A leucine set between a proline and a histidine in a surface loop was the most distinctive residue of this site, on a (2Fe-2S)-binding protein from Chitinophagia. The binder was a nanobody of 118 residues. Every structure and outcome described here was computed, and none was tested by experiment.

Target sequence: MTGIPMQWIKVAENSDALLFNAEQIAVVTVAGQSYCIGRYKEQLFGFAYRCPHAAVPLSDGYIDTHGNVVCPLHFYKFSIVSGRNVSGEGYFLKTWPVECRPDGIYLGLLFTPGPGEDPACG

Starting nanobody: QVQLVEYGGGSVQAGGYLRLSCVASGSLFSRLSMGWYRQAPGKERELVASISTRGYTDYADSVKGRFTISRDNAKNTVYLQMNSLKPEDTAVYYCAALLISPSGEEYWGQGTQVTVSS

Structure prediction before any mutation:
């Protein structure tokens, strides 16, 4: 495996330090980019801040009882586990793993290699 | 639990304008994403315009530049301003809402007729 390393970034001291809204979605910023962390059935899930269809903040939506985040604008549904568009419109939601460690909450990010670097399969 | 009532439908000549309003009952309006749908005879109901709780909007391609959705949280009301109306805009227009919660309850108005004559 080459080209795209997973980097674990501490985003909070603990889950209580995450600013969850009423729909159990928190927003964190890493290197100027926003990400959502959703709480669902005692677990934390990382997903893209903006809906892949209309770019509306997914923090304005909700997580349904089946573990799908629902876009508040057109109600497209995406699995917070796999990113699949479960309502079938053909979009894909980027997701990232979240780890709860003794010293904090970590988001696992995949950074694209800079110019001149080989891709992972390259 | 939420009731939606549409106002402002009617008949107008092509090139005219109408403003629809939809009044929501109860205390949940600030948690509702709102939309306008329309259904012409023999066609499926289609989304016309939507507005999120924070005011993000989107429109069907066929109405972009002619229709504007807005909301007034103090009046529990969503509006659809329809300009430059065409005979193809003839339909029953429905107000719809989605409660932003895990249950995702949907609410629908009974509809209001819009007729555009050439």
């Amino acid at each position: 495996m080459t080209g795209i390393p997973m980097q674990w970034i501490k985003v909070a001291e603990n889950s209580d330090a995450l600013l969850f809204n009423a729909e159990q979605i928190a927003v964190v910023t890493v290197a100027g980019q926003s990400y959502c962390i959703g709480r669902y059935k005692e677990q934390l899930f990382g997903f893209a801040y903006r809906c892949p269809h209309a770019a509306v903040p997914l923090s304005d939506g909700y997580i349904d009882t089946h573990g799908n985040v629902v876009c508040p604008l057109h109600f497209y549904k995406f699995s917070i586990v796999s990113g699949r568009n479960v309502s079938g419109e053909g979009y894909f939601l980027k997701t990232w793993p979240v780890e709860c460690r003794p010293d904090g909450i970590y988001l696992g990010l995949l950074f694209t290699p800079g110019p001149g670097e080989d891709p992972a399969c390259g | 639990q939420v009731q939606l009532v549409e106002y402002g439908g009617g008949s107008v000549q092509a090139g005219g304008y109408l403003r629809l309003s939809c009044v929501a009952s109860g205390s949940l309006f600030s948690r509702l994403s709102m939309g306008w749908y329309r259904q012409a005879p023999g066609k499926e109901r289609e989304l016309v315009a939507s507005i999120s709780t924070r005011g993000y909007t989107d429109y069907a391609d066929s109405v972009k530049g002619r229709f504007t959705i807005s909301r007034d949280n103090a009046k529990n009301t969503v509006y659809l301003q329809m300009n430059s109306l065409k005979p193809e805009d003839t339909a029953v227009y429905y107000c719809a809402a989605l409660l932003i919660s895990p249950s995702g309850e949907e609410y629908w108005g009974q509809g209001t007729q819009v007729t555009v004559s050439s």

Residues are numbered sequentially along each chain, with no antibody numbering scheme.

That leucine, Leu73, belonged to a run of target residues from Pro72 to Phe75. The nanobody's Ser33 and Ser50 hydrogen bonded to the backbone of Pro72 and Leu73 respectively, while its Leu47 and Asp58 met His74. Its Arg31 and Arg54 formed salt bridges with the target's Glu23 and Asp60, its Tyr56 covered Val56 and Pro57, and its Leu98 and Ile100 rested against Tyr62. Each mutant was made from the working design, the best one up to that point, and compared with it.

## Mutant 1: I51N/R54I

The I51N/R54I mutant was predicted to engage the target far less strongly than the working design. In CDR2, Ile51 had only grazed the target's Leu73, whereas Arg54 had lain against Asp60 in a salt bridge. The mutant found no reliable placement. Isoleucine cannot pair with a carboxylate, which suggests one cause, but the two replacements could not be judged separately.

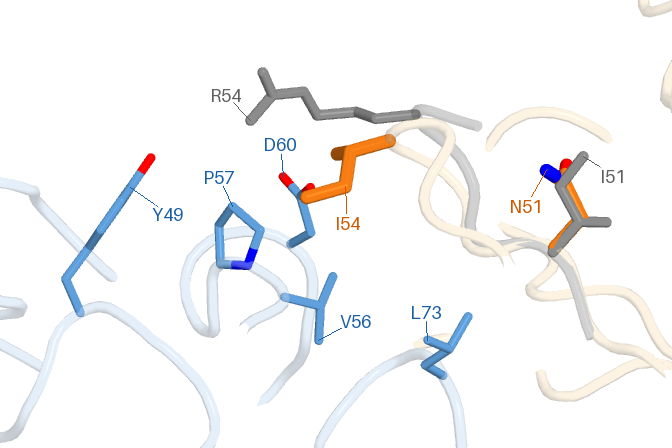
I51N/R54I laid onto the earlier pose near the target's Asp60 and Leu73, with old side chains gray, new ones orange and target residues blue. Only one of the repeated predictions is pictured each time, with dashes for its possible hydrogen bonds; the text follows the consensus of the predictions, so the two can differ.

## Mutant 2: S33V/Y56W

When the binder took on S33V/Y56W, the computed result was a large loss of binding. Ser33 in CDR1 had hydrogen bonded to the backbone of the target's Pro72, and Tyr56 in CDR2 had covered Val56 and Pro57. Valine lacks a hydroxyl and tryptophan needs more room than tyrosine, so either might explain why no convincing complex formed.

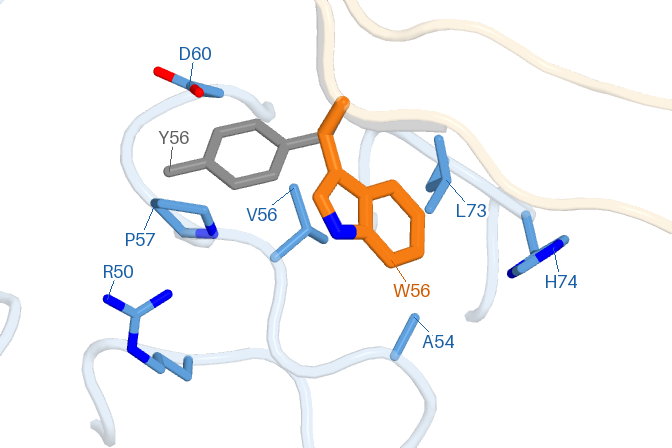
Y56W laid onto the earlier pose, with the target's Val56, Pro57 and Leu73.

## Mutant 3: Y56F

Predicted binding was severely impaired by Y56F. Phenylalanine retained the ring that had rested on the target's Val56 and Pro57, yet the binder's position became uncertain. Only a hydroxyl had been removed, and it had no identified hydrogen bond to the target, so the contacts did not explain the loss.

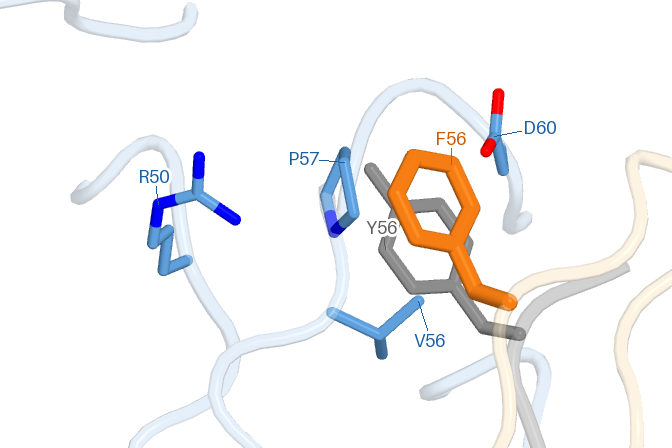
Y56F beside the target's Arg50, Val56, Pro57 and Asp60.

## Mutant 4: I100V

With I100V in place, the modelled binder fell far short of the working design. Ile100 in CDR3 had nestled among the target's Glu23, Gly61, Tyr62 and Pro72, and with valine no dependable pose emerged. Valine keeps the branch at the beta carbon but is one carbon smaller, so it may have left this space underfilled.

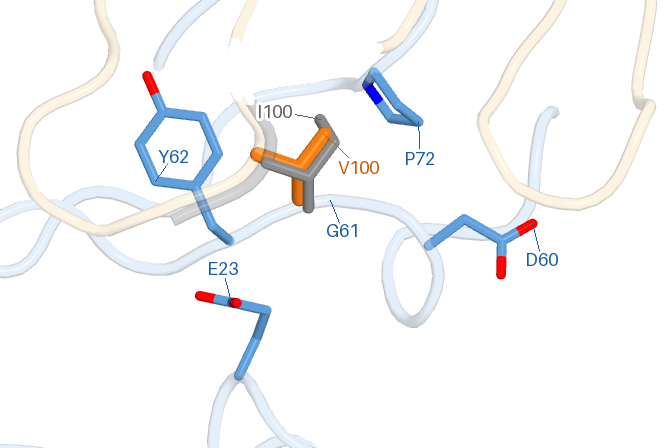
I100V among the target's Glu23, Gly61, Tyr62 and Pro72.

## Mutant 5: Y56L/D58T

The CDR2 pair Y56L/D58T was computed to be strongly destabilizing for binding. Leucine removed the flat ring over the target's Val56 and Pro57. Threonine removed the carboxylate of Asp58, a residue that had leaned on the target's His74 and hydrogen bonded to it. The mutant could not be placed with confidence, and either replacement might have been responsible.

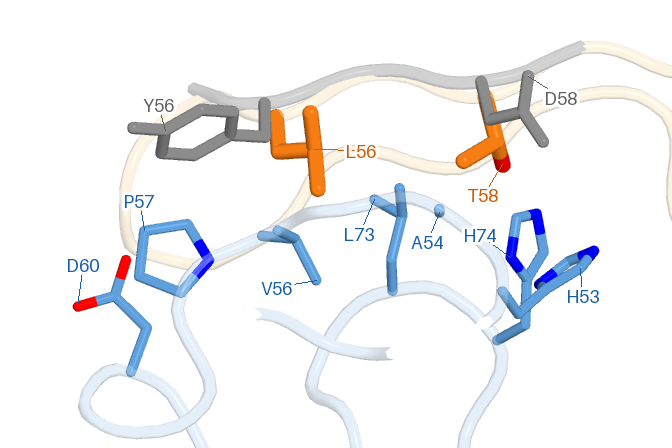
Y56L/D58T laid onto the earlier pose near the target's Val56, Pro57 and His74.

## Mutant 6: L99Y

Given L99Y, the binder was expected to bind much worse. Leu99 in CDR3 had merely brushed the target's Tyr62, so little direct contact was at stake, yet no credible complex remained. The larger ring may have disturbed the loop between Leu98 and Ile100, which both touched the target.

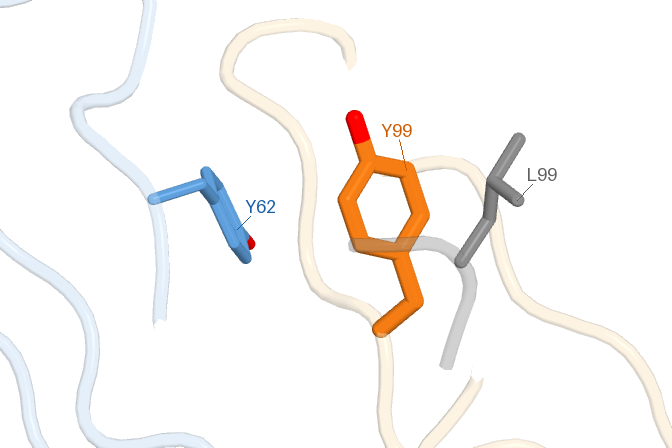
L99Y laid onto the earlier pose beside the target's Tyr62.

## Mutant 7: I100L

The I100L mutant engaged the target far more weakly in the prediction than the working design did. Leucine has the volume of isoleucine but branches one carbon farther out, and it gave no reliable fit against the target's Glu23, Gly61, Tyr62 and Pro72. Taken with valine, this suggested that both size and shape mattered here.

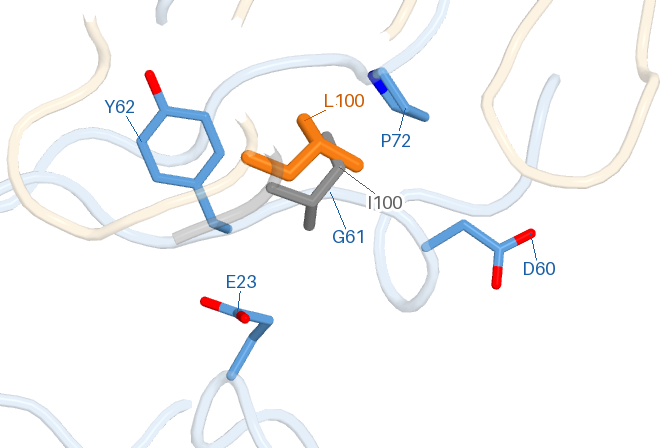
I100L with the target's Glu23, Gly61, Tyr62 and Pro72.

## Mutant 8: S50F

Introducing S50F brought a steep loss of predicted binding. Ser50, at the start of CDR2, had sat against the target's Leu73 and hydrogen bonded to its backbone. With phenylalanine the pose was unresolved, probably because a bulky ring could not fit where the chains came so close.

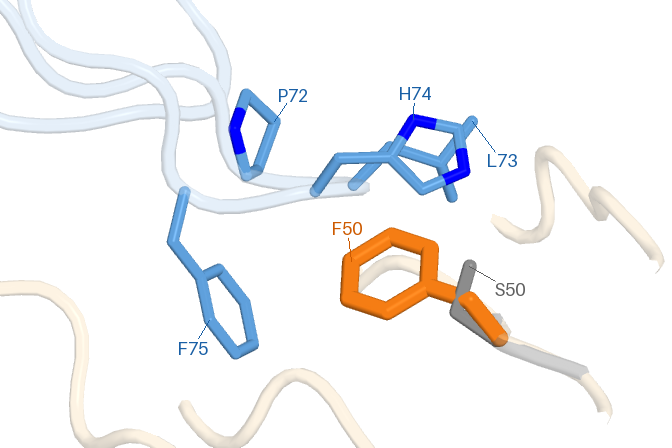
S50F laid onto the earlier pose, facing the target's Pro72, Leu73, His74 and Phe75.

## Mutant 9: R54N

Modelled binding was badly impaired by R54N. Asparagine is polar, but it is short and neutral and could not reproduce the salt bridge from Arg54 to the target's Asp60. No trustworthy pose was found. This lone replacement strengthened the inference that position 54 needed reach and a positive charge.

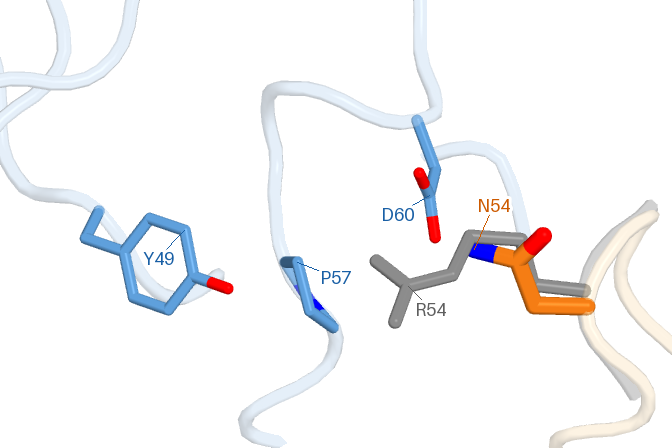
R54N laid onto the earlier pose near the target's Tyr49, Pro57 and Asp60.

## Mutant 10: T53S

With T53S, the binder roughly matched the working design in predicted binding. Neither threonine nor serine at this CDR2 position made lasting contact with the target, so the missing methyl group apparently mattered little. The neighbouring Ser52 settled against the target's Pro72 without clear benefit, and the starting nanobody remained the working design.

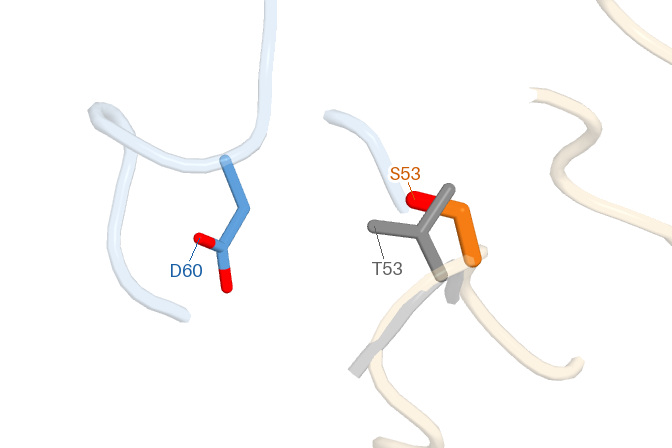
T53S with the target's Asp60.

## Mutant 11: L98N

L98N was computed to be strongly stabilizing for binding. Leu98 in CDR3 had touched the target's Tyr62 and Phe75. Asparagine kept only Phe75, and the binder's Ser33 now reached that ring too. A smaller, polar side chain may have let the surfaces settle closer, although the contacts alone hardly accounted for so large a gain. This mutant became the working design.

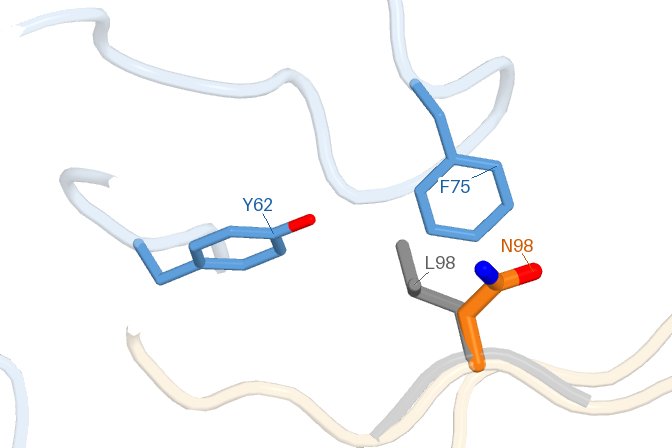
L98N beside the target's Tyr62 and Phe75.

## Mutant 12: Y56F

Given Y56F on the new Asn98 background, the binder was expected to bind far worse. Tyr56 had still covered the target's Val56 and Pro57, and phenylalanine again left the pose in doubt. The repetition suggested a real role for the hydroxyl, without revealing what it was.

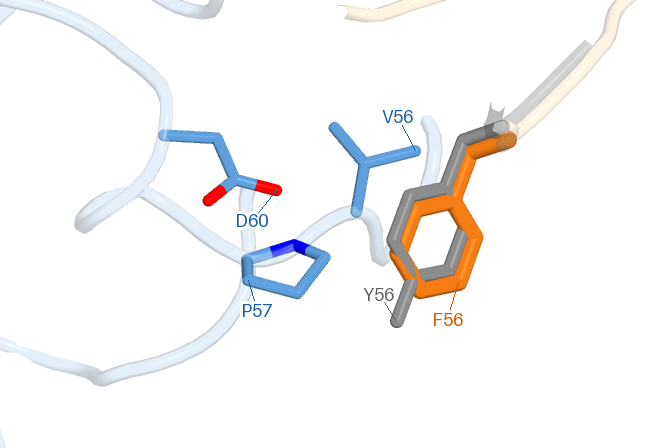
Y56F with the target's Val56, Pro57 and Asp60.

## Mutant 13: S52I/T57S

The S52I/T57S mutant was predicted to engage the target less strongly than the working design. In CDR2, Ser52 had lightly touched the target's Pro72 and Leu73. Isoleucine pressed on both and on Asp60, while the binder's Arg54 gained contact with Pro57. Position 57 skimmed Leu73 before and after. The added contact brought no advantage, perhaps because a nonpolar group crowded the Asp60 carboxylate, though the pairing left the cause open.

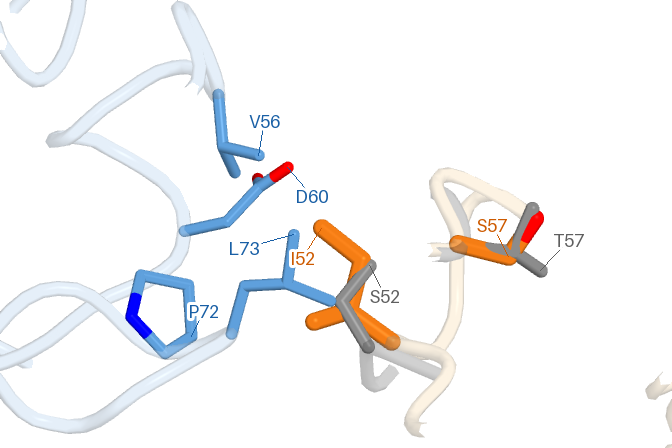
S52I/T57S near the target's Val56, Asp60, Pro72 and Leu73.

## Mutant 14: S52T/R54K

When the binder took on S52T/R54K, the computed result was an improvement in binding. Threonine firmed up serine's glancing contact with the target's Pro72 and Leu73, adding a methyl group while keeping a hydroxyl. Lysine preserved the salt bridge to Asp60, with less packing than arginine. Neither could be credited alone, and both were carried forward.

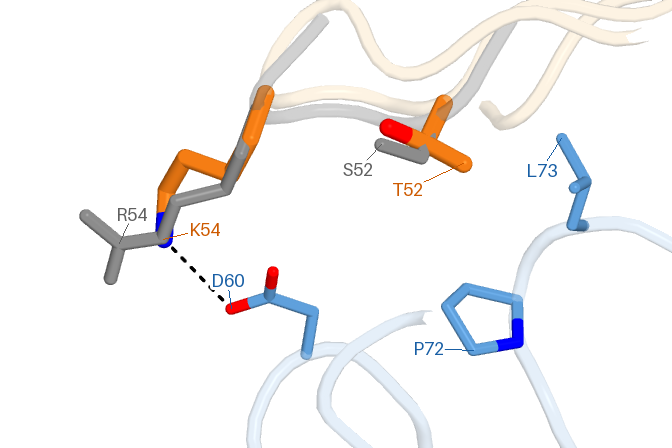
S52T/R54K with the target's Asp60, Pro72 and Leu73.

## Mutant 15: S101W

Predicted binding was greatly impaired by S101W. Ser101 in CDR3 had lain just within reach of the target's Glu23 and Tyr62, and with tryptophan the binder had no well-defined position. The indole may have collided with the target or displaced the adjacent Ile100.

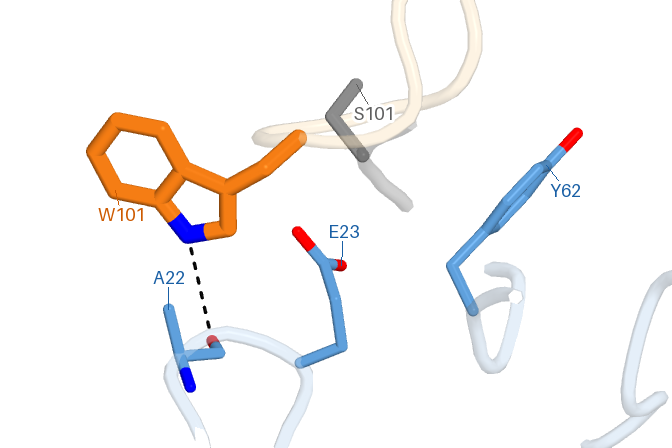
S101W near the target's Ala22, Glu23 and Tyr62.

## Mutant 16: S50P

With S50P in place, the modelled binder far outperformed the working design. By this stage Ser50 only grazed the target's Leu73 and His74, and its original hydrogen bond was absent. Proline lay directly against Leu73, while the binder's Asp58 gave up its contact with that leucine. A compact nonpolar ring plausibly suited a space too tight for phenylalanine, and it may also have stiffened the backbone. S50P joined the working design.

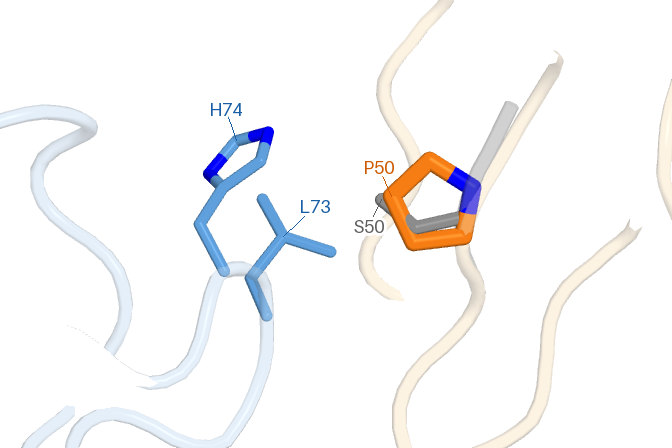
S50P facing the target's Leu73 and His74.

## Mutant 17: T57S

T57S was computed to be about neutral for binding and was not kept. Both side chains made only marginal contact with the target's Leu73. This pointed to isoleucine as the likelier cause of the loss with S52I/T57S, although the background had since changed.

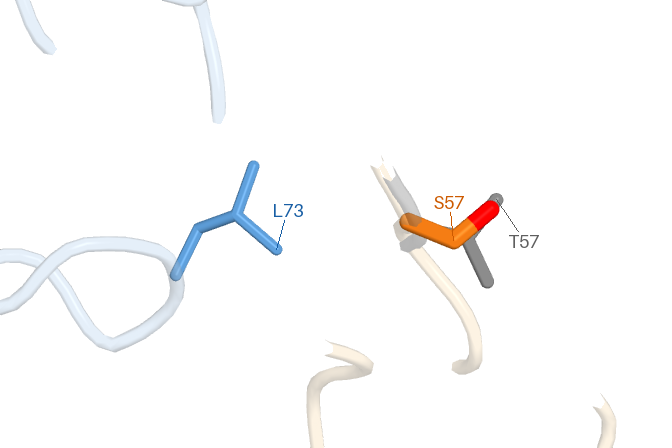
T57S beside the target's Leu73.

## Mutant 18: I51L/G104W

Given I51L/G104W, the binder was expected to bind much worse. Leucine in CDR2 lost the faint contact that Ile51 had with the target's Leu73. In CDR3, tryptophan lay against Tyr62, which Gly104 had scarcely reached. Despite that aromatic contact, losing a flexible glycine or reshaping position 51 may have strained a loop, and the two effects were not separated.

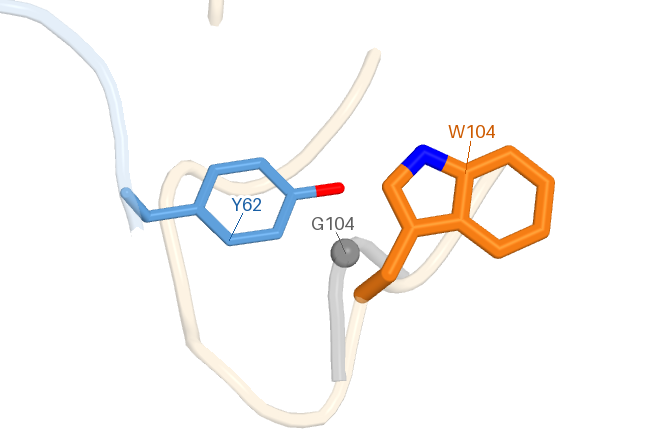
G104W beside the target's Tyr62.

## Mutant 19: T52L

The T52L mutant was predicted to engage the target far less strongly than the working design. Leucine met the same target residues as threonine, Pro72 and Leu73, so the contacts did not explain the drop. Together with the isoleucine mutant, it suggested that position 52 preferred a small side chain, perhaps one with a hydroxyl.

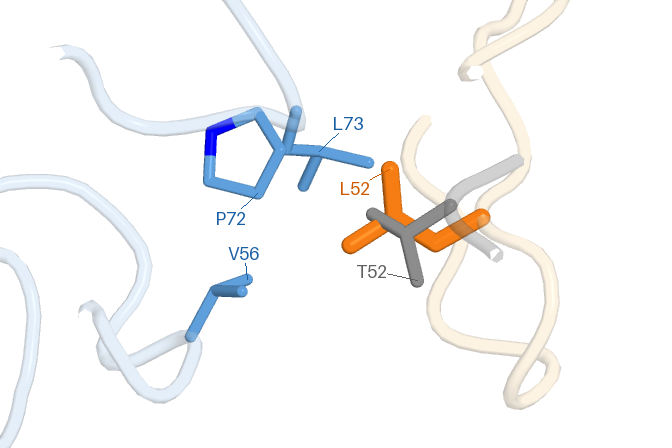
T52L with the target's Val56, Pro72 and Leu73.

## What the predictions favored

The best design overall was mutant 16, which carried S50P/S52T/R54K/L98N. It had a confidently modelled interface and was predicted to bind far better than the starting nanobody.

Final nanobody: QVQLVEYGGGSVQAGGYLRLSCVASGSLFSRLSMGWYRQAPGKERELVAPITTKGYTDYADSVKGRFTISRDNAKNTVYLQMNSLKPEDTAVYYCAANLISPSGEEYWGQGTQVTVSS

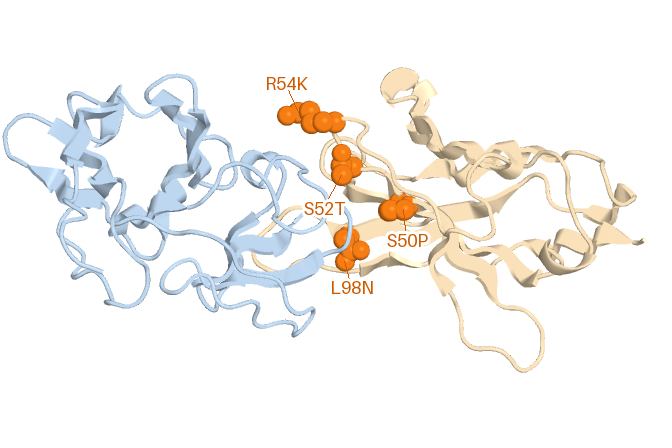
The whole final complex, with the target pale blue, the binder pale orange and side chains that differ from the start as orange spheres.

Against the target's Pro72, Leu73 and Phe75, the predictions favored compact side chains on the binder: proline at 50, threonine at 52 and asparagine at 98. They favored a long, positively charged residue at 54 opposite Asp60, tyrosine at 56 over Val56 and Pro57, and isoleucine at 100 among Glu23, Gly61, Tyr62 and Pro72. The binder's Arg31 kept its salt bridge to Glu23, Ser33 its hydrogen bond to the Pro72 backbone and Asp58 its hydrogen bond to His74, although none was replaced in isolation. Its Pro102 also rested on the target's Asp64. Positions 53 and 57 tolerated serine.

The predictions disfavored large aromatic residues at binder positions 50, 99 and 101, larger aliphatic residues at 52, loss of the charge at 54, and even conservative replacements of Tyr56 or Ile100. They favored a close fit of small side chains around the target's Leu73 loop, with the surrounding salt bridges and hydrogen bonds preserved.